Researcher: The surface in question runs along helices of the target and onto a neighbouring strand. What does it offer a binder?

Modeller: Mostly negative charge, from many glutamates on the helices and aspartates on the strand. Between them lie serines and a few greasy or aromatic side chains, and the strand has backbone groups free to pair. The target is a DUF4440 domain-containing protein from Bacteroidota, and the binder is an 85-residue, three-helix minibinder.

Researcher: Here are the sequences we start from.
Target: MKKLLIALLLILTTSFAQNEASSQELELESLNAYLLTEYALNKNTKPLNDIATEDFVLINAPGMLENKKQAIDGVVNLDISDVTITVDKVITTEHIGIVIGVLDMKGTIMKRPVPGKIRFSSTFIKVDGKWRLKARTMTPMRMN
Starting binder: MSDEELFEEARRLGVKPQYFPDGGEVTPHSQIISFLQVKVAERLLREGGNKDHIRWFARMLLRRVEKLGNKELQRRARKILRKLA

Predicted complex (target, then binder):
Amino acid sequence: MKKLLIALLLILTTSFAQNEASSQELELESLNAYLLTEYALNKNTKPLNDIATEDFVLINAPGMLENKKQAIDGVVNLDISDVTITVDKVITTEHIGIVIGVLDMKGTIMKRPVPGKIRFSSTFIKVDGKWRLKARTMTPMRMN
Amino acid sequence: MSDEELFEEARRLGVKPQYFPDGGEVTPHSQIISFLQVKVAERLLREGGNKDHIRWFARMLLRRVEKLGNKELQRRARKILRKLA
Repeated sequence: MKKLLIALLLILTTSFAQNEASSQELELESLNAYLLTEYALNKNTKPLNDIATEDFVLINAPGMLENKKQAIDGVVNLDISDVTITVDKVITTEHIGIVIGVLDMKGTIMKRPVPGKIRFSSTFIKVDGKWRLKARTMTPMRMN
Repeated sequence: MSDEELFEEARRLGVKPQYFPDGGEVTPHSQIISFLQVKVAERLLREGGNKDHIRWFARMLLRRVEKLGNKELQRRARKILRKLA
């Protein structure tokens, strides 16, 4: 009887742990999409301001390093009419989440056409039970 | 079917979550993805997650599940939005 009860408890705890990991992956995906979409389509910097850490850094598509203020101020350079975000991979630990995928935007940046699809890597850290955006890298993808 | 089984099935099929503000085009796998995403949104609401994020997510999901014709998922997404109103 004790062995069966212990086995049932182990099954329950394992199932809970796996569900929470999958739920955290989809949570991070939706949070990343929320940040990118509001910024690009609605020029809404409030999500980035609220969710990014104060020492947040961005490596943008040209390869320039931007701090949080520069990333927020950069919204004025966008004229984007459509956004698609495809998530390729999520890597999670208890306190670190990395969302990797493809950002496909239609429109212009600094009045120039968006140069194709962008591979992004968004790194989140868990602070006081909440995911905060710590770093992001934007890498233009080659068509060939 | 449990959430674990659904996540395993989605991975087996190679389904990649996509995020379109207007809900996007529906594919053969849209039902599985939408079901999993609605459950995550419901969980975030129960746990007191960021309300603006959850509202955005539920609105995007509602647009997709309306295209799918899935009345149960529509009802669930609308319920999330009502609770955030």

Modeller: Structures and outcomes here are all computed, not measured: each effect on binding is inferred from how a structure prediction model scores the interface. In the starting model, binder residues K16 to P21 run along the target's strand, where P17 and Y19 pair with the backbone of V87 and I85. Helices 2 and 3 of the binder cover the target's helices. "The parent" means the best design so far.

Researcher: Begin with L13R. L13 is in helix 1 of the binder and has no steady contact with the target. What does arginine do there?

Modeller: The substitution is predicted to be beneficial, so L13R joins the parent. Yet R13 makes no steady target contact either, and the contacts don't explain the gain.

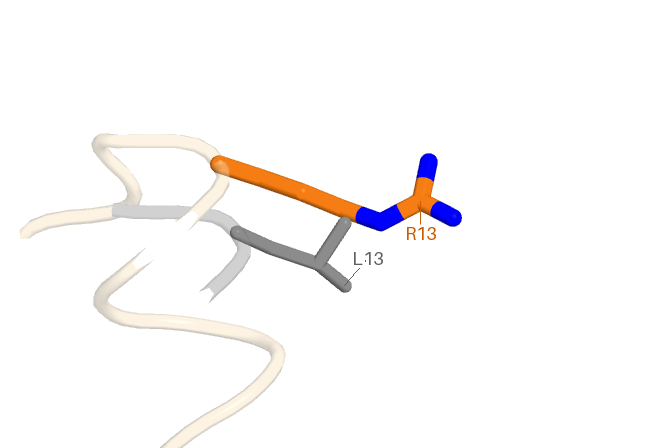
Close-up of L13R, old side chain gray and new one orange; target residues would be blue, but none is close enough to be drawn. Dashes in these pictures mark polar contacts in a single prediction; a bond that most other predictions lack is treated as absent in the text.

Researcher: Next, M60L in helix 3. M60 also lacks a steady target contact.

Modeller: Predicted to be neutral, so the parent stays as it is. L60 touches nothing on the target. Elsewhere, the binder's G48 gains a backbone H-bond to the target's K130 while P21 loses its packing on T37. Swapping one greasy side chain for another away from the interface plausibly changes little.

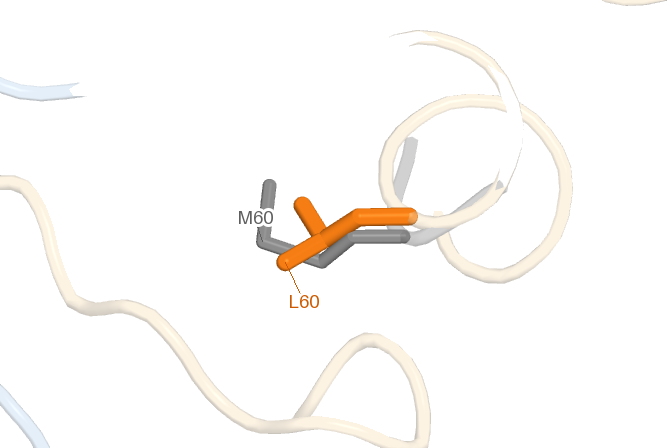
Close-up of M60L, with no target residue close enough to be drawn.

Researcher: Q37L, then. Q37, in helix 2, only grazes the target's L26.

Modeller: This variant is inferior by the score, and the parent is kept. Oddly, L37 packs more firmly on L26 than Q37 did, so the contacts don't account for the loss. One more greasy contact is evidently no guarantee of better predicted binding.

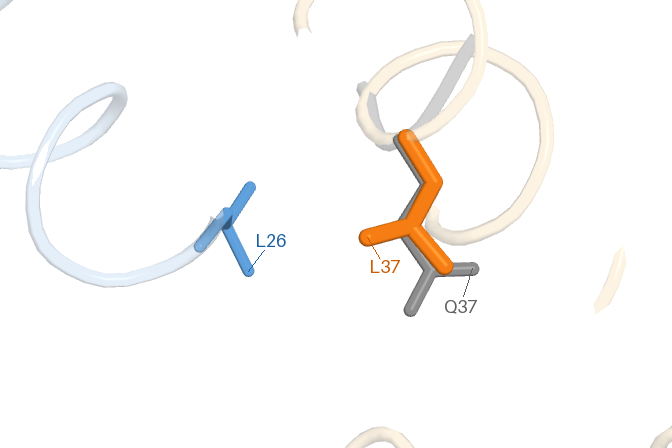
Close-up of Q37L beside the target's L26.

Researcher: What about W56H? In helix 3, W56 lies against the target's A33, Y34, T37 and E38.

Modeller: It is predicted to diminish binding severely, and the parent is unchanged. H56 has no confidently placed contacts. Histidine is smaller and more polar than tryptophan, so it probably can't cover the same patch.

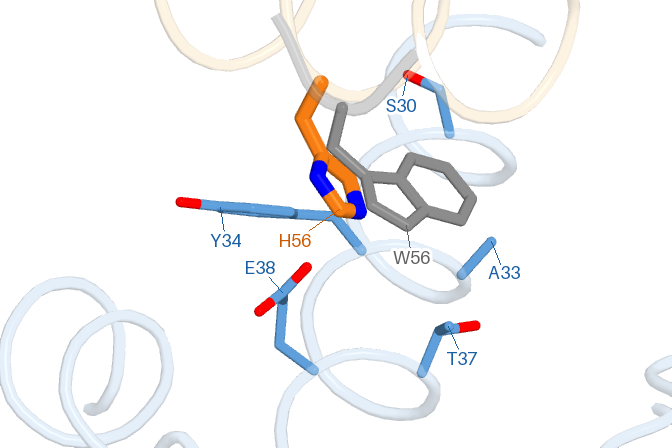
Close-up of W56H with the target's S30, A33, Y34, T37 and E38.

Researcher: L44Y is in helix 2, where L44 packs on the target's E27.

Modeller: Strongly deleterious, by prediction; the parent stands. Y44 still packs on E27, but the neighbouring R43 loses its salt bridge with E27 and its H-bond to the backbone of the target's S23. The bulkier ring may be crowding that arginine.

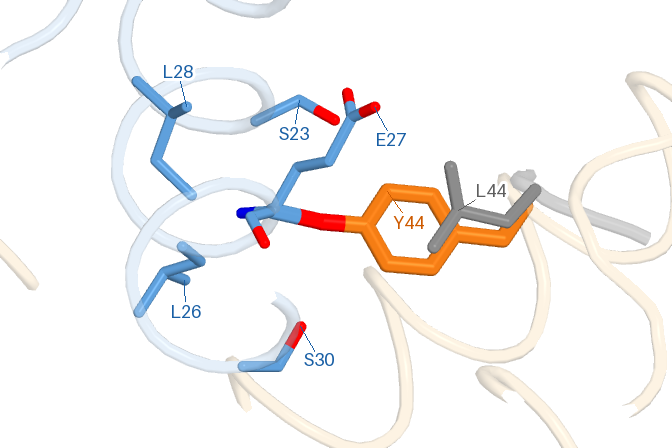
Close-up of L44Y with the target's S23, L26, E27, L28 and S30.

Researcher: Now H53K, in helix 3. H53 packs on the target's S30, L31 and Y34, and H-bonds to S30 and to the backbone of L31.

Modeller: By the score this variant is far inferior, so H53 stays in the parent. None of those contacts is confidently kept by K53. Lysine brings charge but no ring, which probably suits this mixed greasy and polar spot poorly.

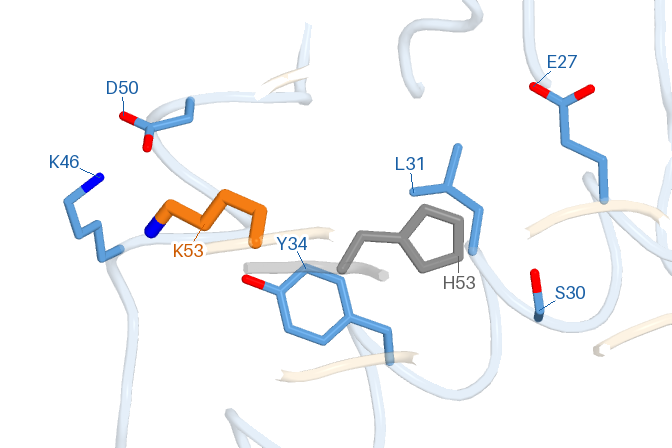
Close-up of H53K, laid onto the earlier design's pose, with the target's E27, S30, L31, Y34, K46 and D50.

Researcher: Two substitutions together: Y19S and R43H. Y19 packs on the target's E29, S30, A33 and V87, H-bonds to E29 and pairs with the backbone of I85. R43 H-bonds to S23, through both its side chain and its backbone, and forms a salt bridge with E27.

Modeller: The pair is predicted to be highly deleterious, and the parent keeps both original residues. Neither S19 nor H43 has a confident contact. Serine is too small to replace a tyrosine ring, and histidine is a weaker partner for a glutamate than arginine, but the variant can't say which change costs more.

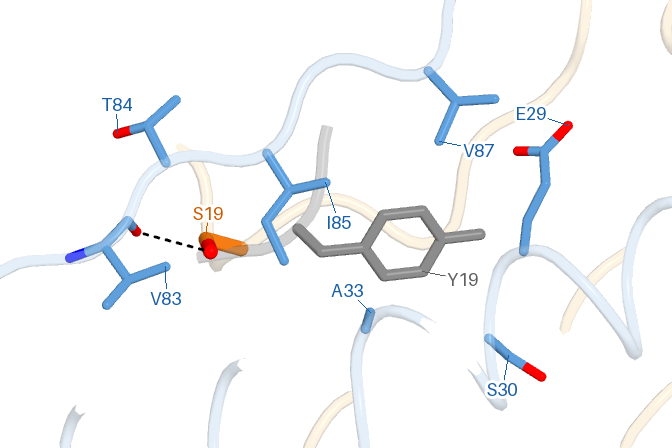
Close-up of Y19S with the target's E29, S30, A33, V83, T84, I85 and V87.

Researcher: Back to position 44 with L44V. The parent's L44 still packs on the target's E27.

Modeller: Predicted to be deleterious, though less so than L44Y, and not carried forward. V44 also packs on E27, G48 gains a backbone H-bond to the target's K130, and W56 loses its contact with E38. Valine's shorter side chain may fill the space less well.

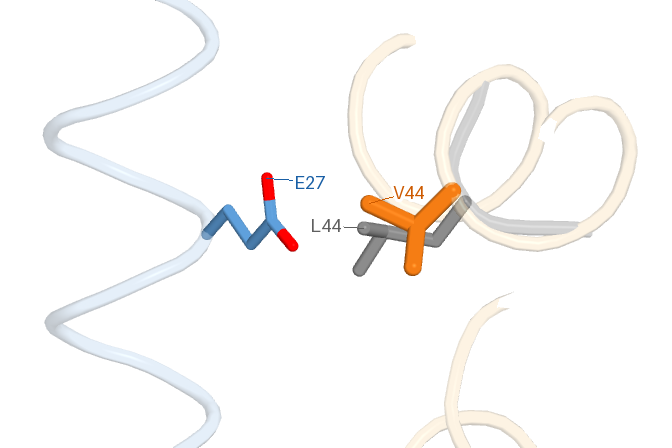
Close-up of L44V at the target's E27, with the old binder laid onto the new pose.

Researcher: And W56M, at the tryptophan that covers the target's A33, Y34, T37 and E38?

Modeller: Binding is again predicted to drop sharply, and the parent retains W56. M56 has no confident contacts. Methionine is greasy but has no ring, so greasiness alone doesn't seem to be enough here.

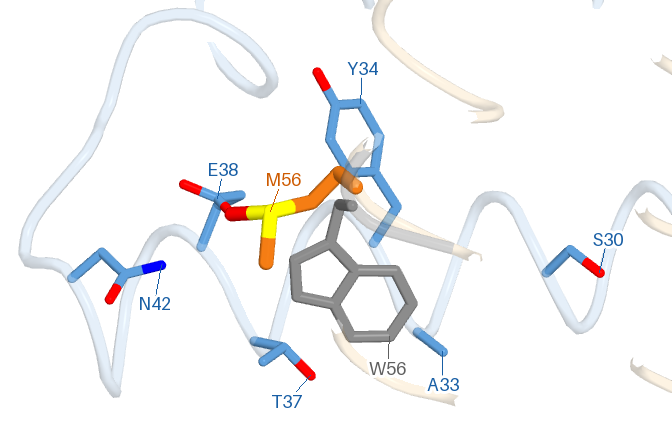
Close-up of W56M with the target's S30, A33, Y34, T37, E38 and N42.

Researcher: Another pair, both in helix 2: L36M and R43L. L36 only brushes the target's L26, while R43 has the S23 H-bonds and the E27 salt bridge.

Modeller: Inferior by the score; the parent remains. M36 touches L26 as lightly as before, whereas L43 merely grazes S23. Leucine can't form the salt bridge, a likely part of the cost, though the two changes aren't separated.

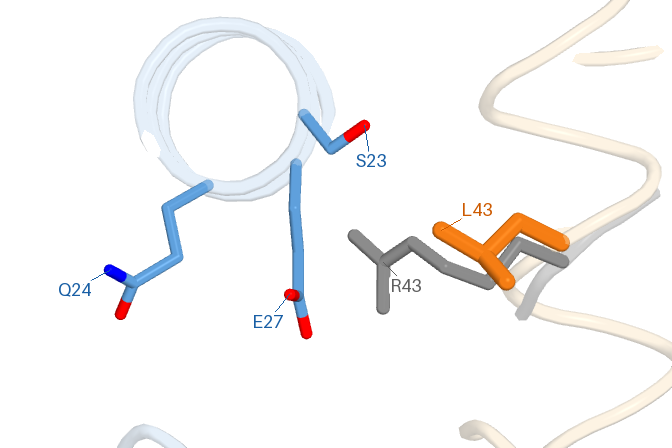
Close-up of R43L with the target's S23, Q24 and E27.

Researcher: F20K moves to the loop after the binder's strand. F20 packs on the target's T84.

Modeller: This one is predicted to boost binding, and K20 enters the parent alongside R13. K20 forms a salt bridge with the target's D82 and an H-bond to T84. Elsewhere, R11 gains a salt bridge with E29, while Q18 trades its contacts with T86 for packing on T84. A positive charge beside an aspartate is the likely reason.

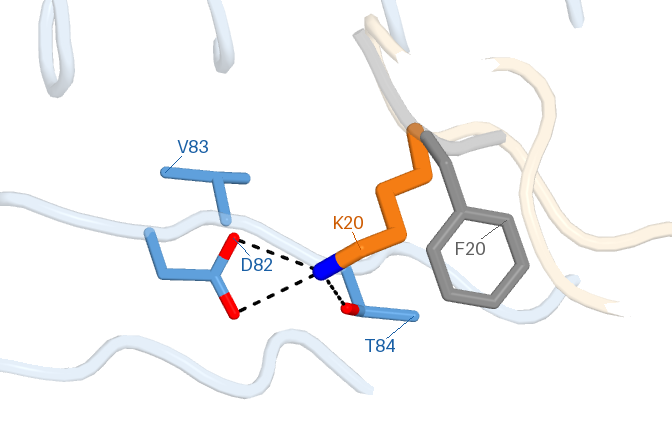
Close-up of F20K with the target's D82, V83 and T84.

Researcher: With that parent, try V40T and R59K together. V40, in helix 2, packs on the target's S23, L26 and E27; R59, in helix 3, has no steady contact.

Modeller: The combination comes out neutral by prediction, and the parent doesn't change. T40 keeps L26 and E27 but loses S23, and K59 touches nothing. Threonine is close to valine in size, which may be why so little shifts.

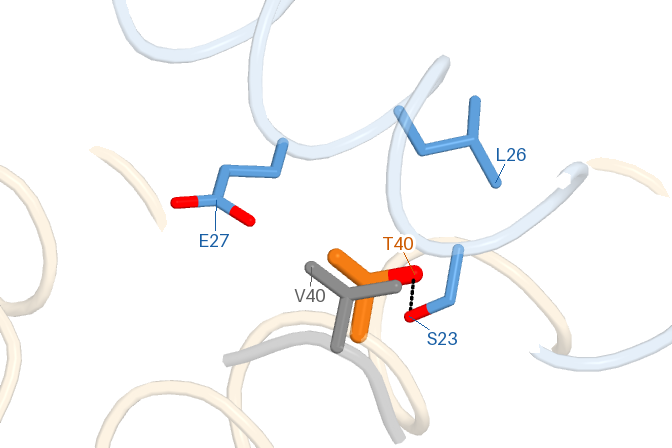
Close-up of V40T with the target's S23, L26 and E27.

Researcher: L44R with H53F: L44 packs on E27, and H53 has its packing on S30, L31 and Y34 plus two H-bonds.

Modeller: Predicted binding falls steeply, so neither is kept. R44 even gains a salt bridge with E27, and F53 still packs on all three of H53's neighbours. What disappears is H53's H-bonding, which phenylalanine's side chain can't supply. That is a plausible cause, but L44R may contribute.

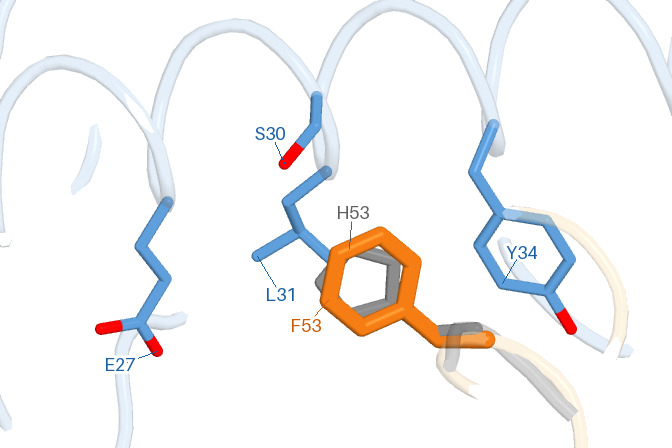
Close-up of H53F with the target's E27, S30, L31 and Y34.

Researcher: K20Y returns an aromatic ring to position 20, where K20 now holds D82 and T84.

Modeller: The substitution is deleterious by prediction, and K20 stays. Y20 packs on T84 but loses the salt bridge with D82. Like the F20K result, this suggests that charge matters more than a ring here.

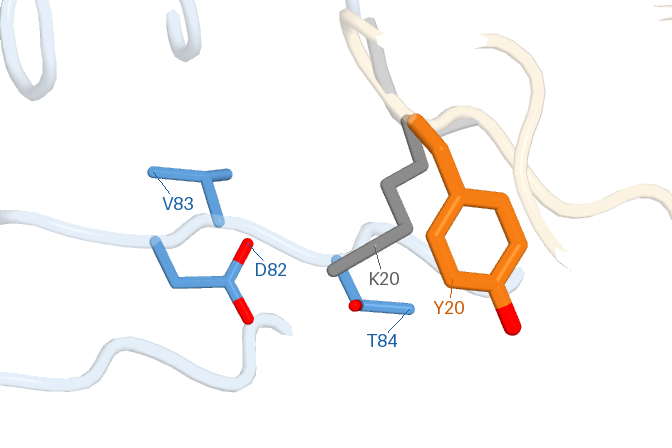
Close-up of K20Y with the target's D82, V83 and T84.

Researcher: Then A10L and P17I together. A10, in helix 1, has no steady target contact; P17 pairs with the target's V87 through its backbone.

Modeller: Superior by the score, so both join the parent. I17 keeps the backbone pairing and L10 still touches nothing on the target. E4 now packs on N19 and F7 on E25. Isoleucine generally suits a strand better than proline, which may help, but the credit can't be divided.

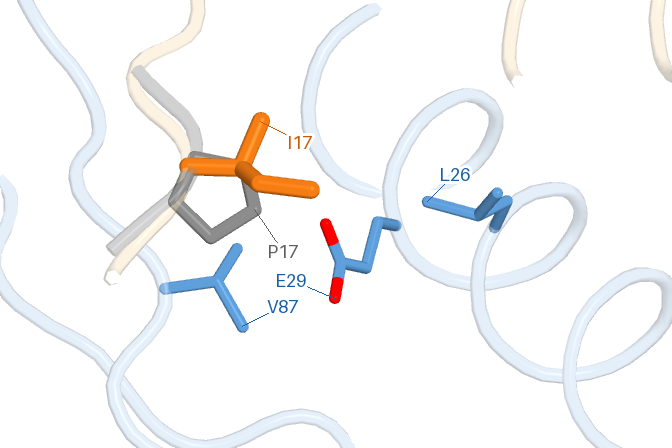
Close-up of P17I with the target's L26, E29 and V87.

Researcher: What of E4D, in helix 1? E4 packs on the target's Q18, N19 and S22, and H-bonds to S22's side chain and backbone.

Modeller: Neutral, by prediction, and the parent keeps E4. D4 retains both H-bonds and the N19 contact but loses its packing on Q18 and S22. The shorter acid still has the same polar group, probably enough to hold its place.

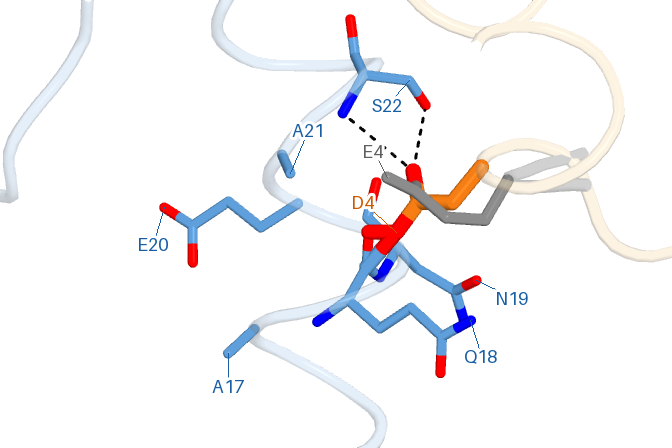
Close-up of E4D with the target's A17, Q18, N19, E20, A21 and S22.

Researcher: So which design ends up best?

Modeller: The parent carrying L13R, F20K, A10L and P17I, which is predicted to be far superior to the start.
Final binder: MSDEELFEELRRRGVKIQYKPDGGEVTPHSQIISFLQVKVAERLLREGGNKDHIRWFARMLLRRVEKLGNKELQRRARKILRKLA

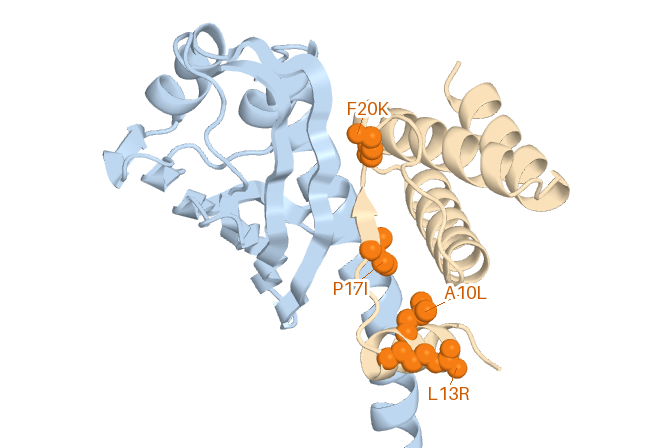
The whole final complex, target pale blue and binder pale orange, with the side chains that differ from the start as orange spheres.

Researcher: What does this target want from a binder?

Modeller: On helix 3, the predictions favor a large aromatic at W56, since histidine and methionine both fail, and at H53 a ring that can also H-bond. Lysine fails there, and phenylalanine does too, though only tested alongside L44R. On helix 2, they favor leucine at 44 over valine or tyrosine, and arginine at 43 facing E27, though both replacements of R43 came with another change. V40 seems to tolerate threonine.

Along the strand, they favor lysine at 20, near D82, over either aromatic tried. Y19 looks important from its many contacts, but was only changed together with R43. Isoleucine at 17 is promising, with its share unproven. At position 4, either acid keeps the H-bonds to S22.

What to avoid is trimming the large side chains, giving up positive charge that faces the target's acids, or adding grease just to gain a contact, as Q37L shows. L13R is a reminder that some predicted gains have no visible explanation.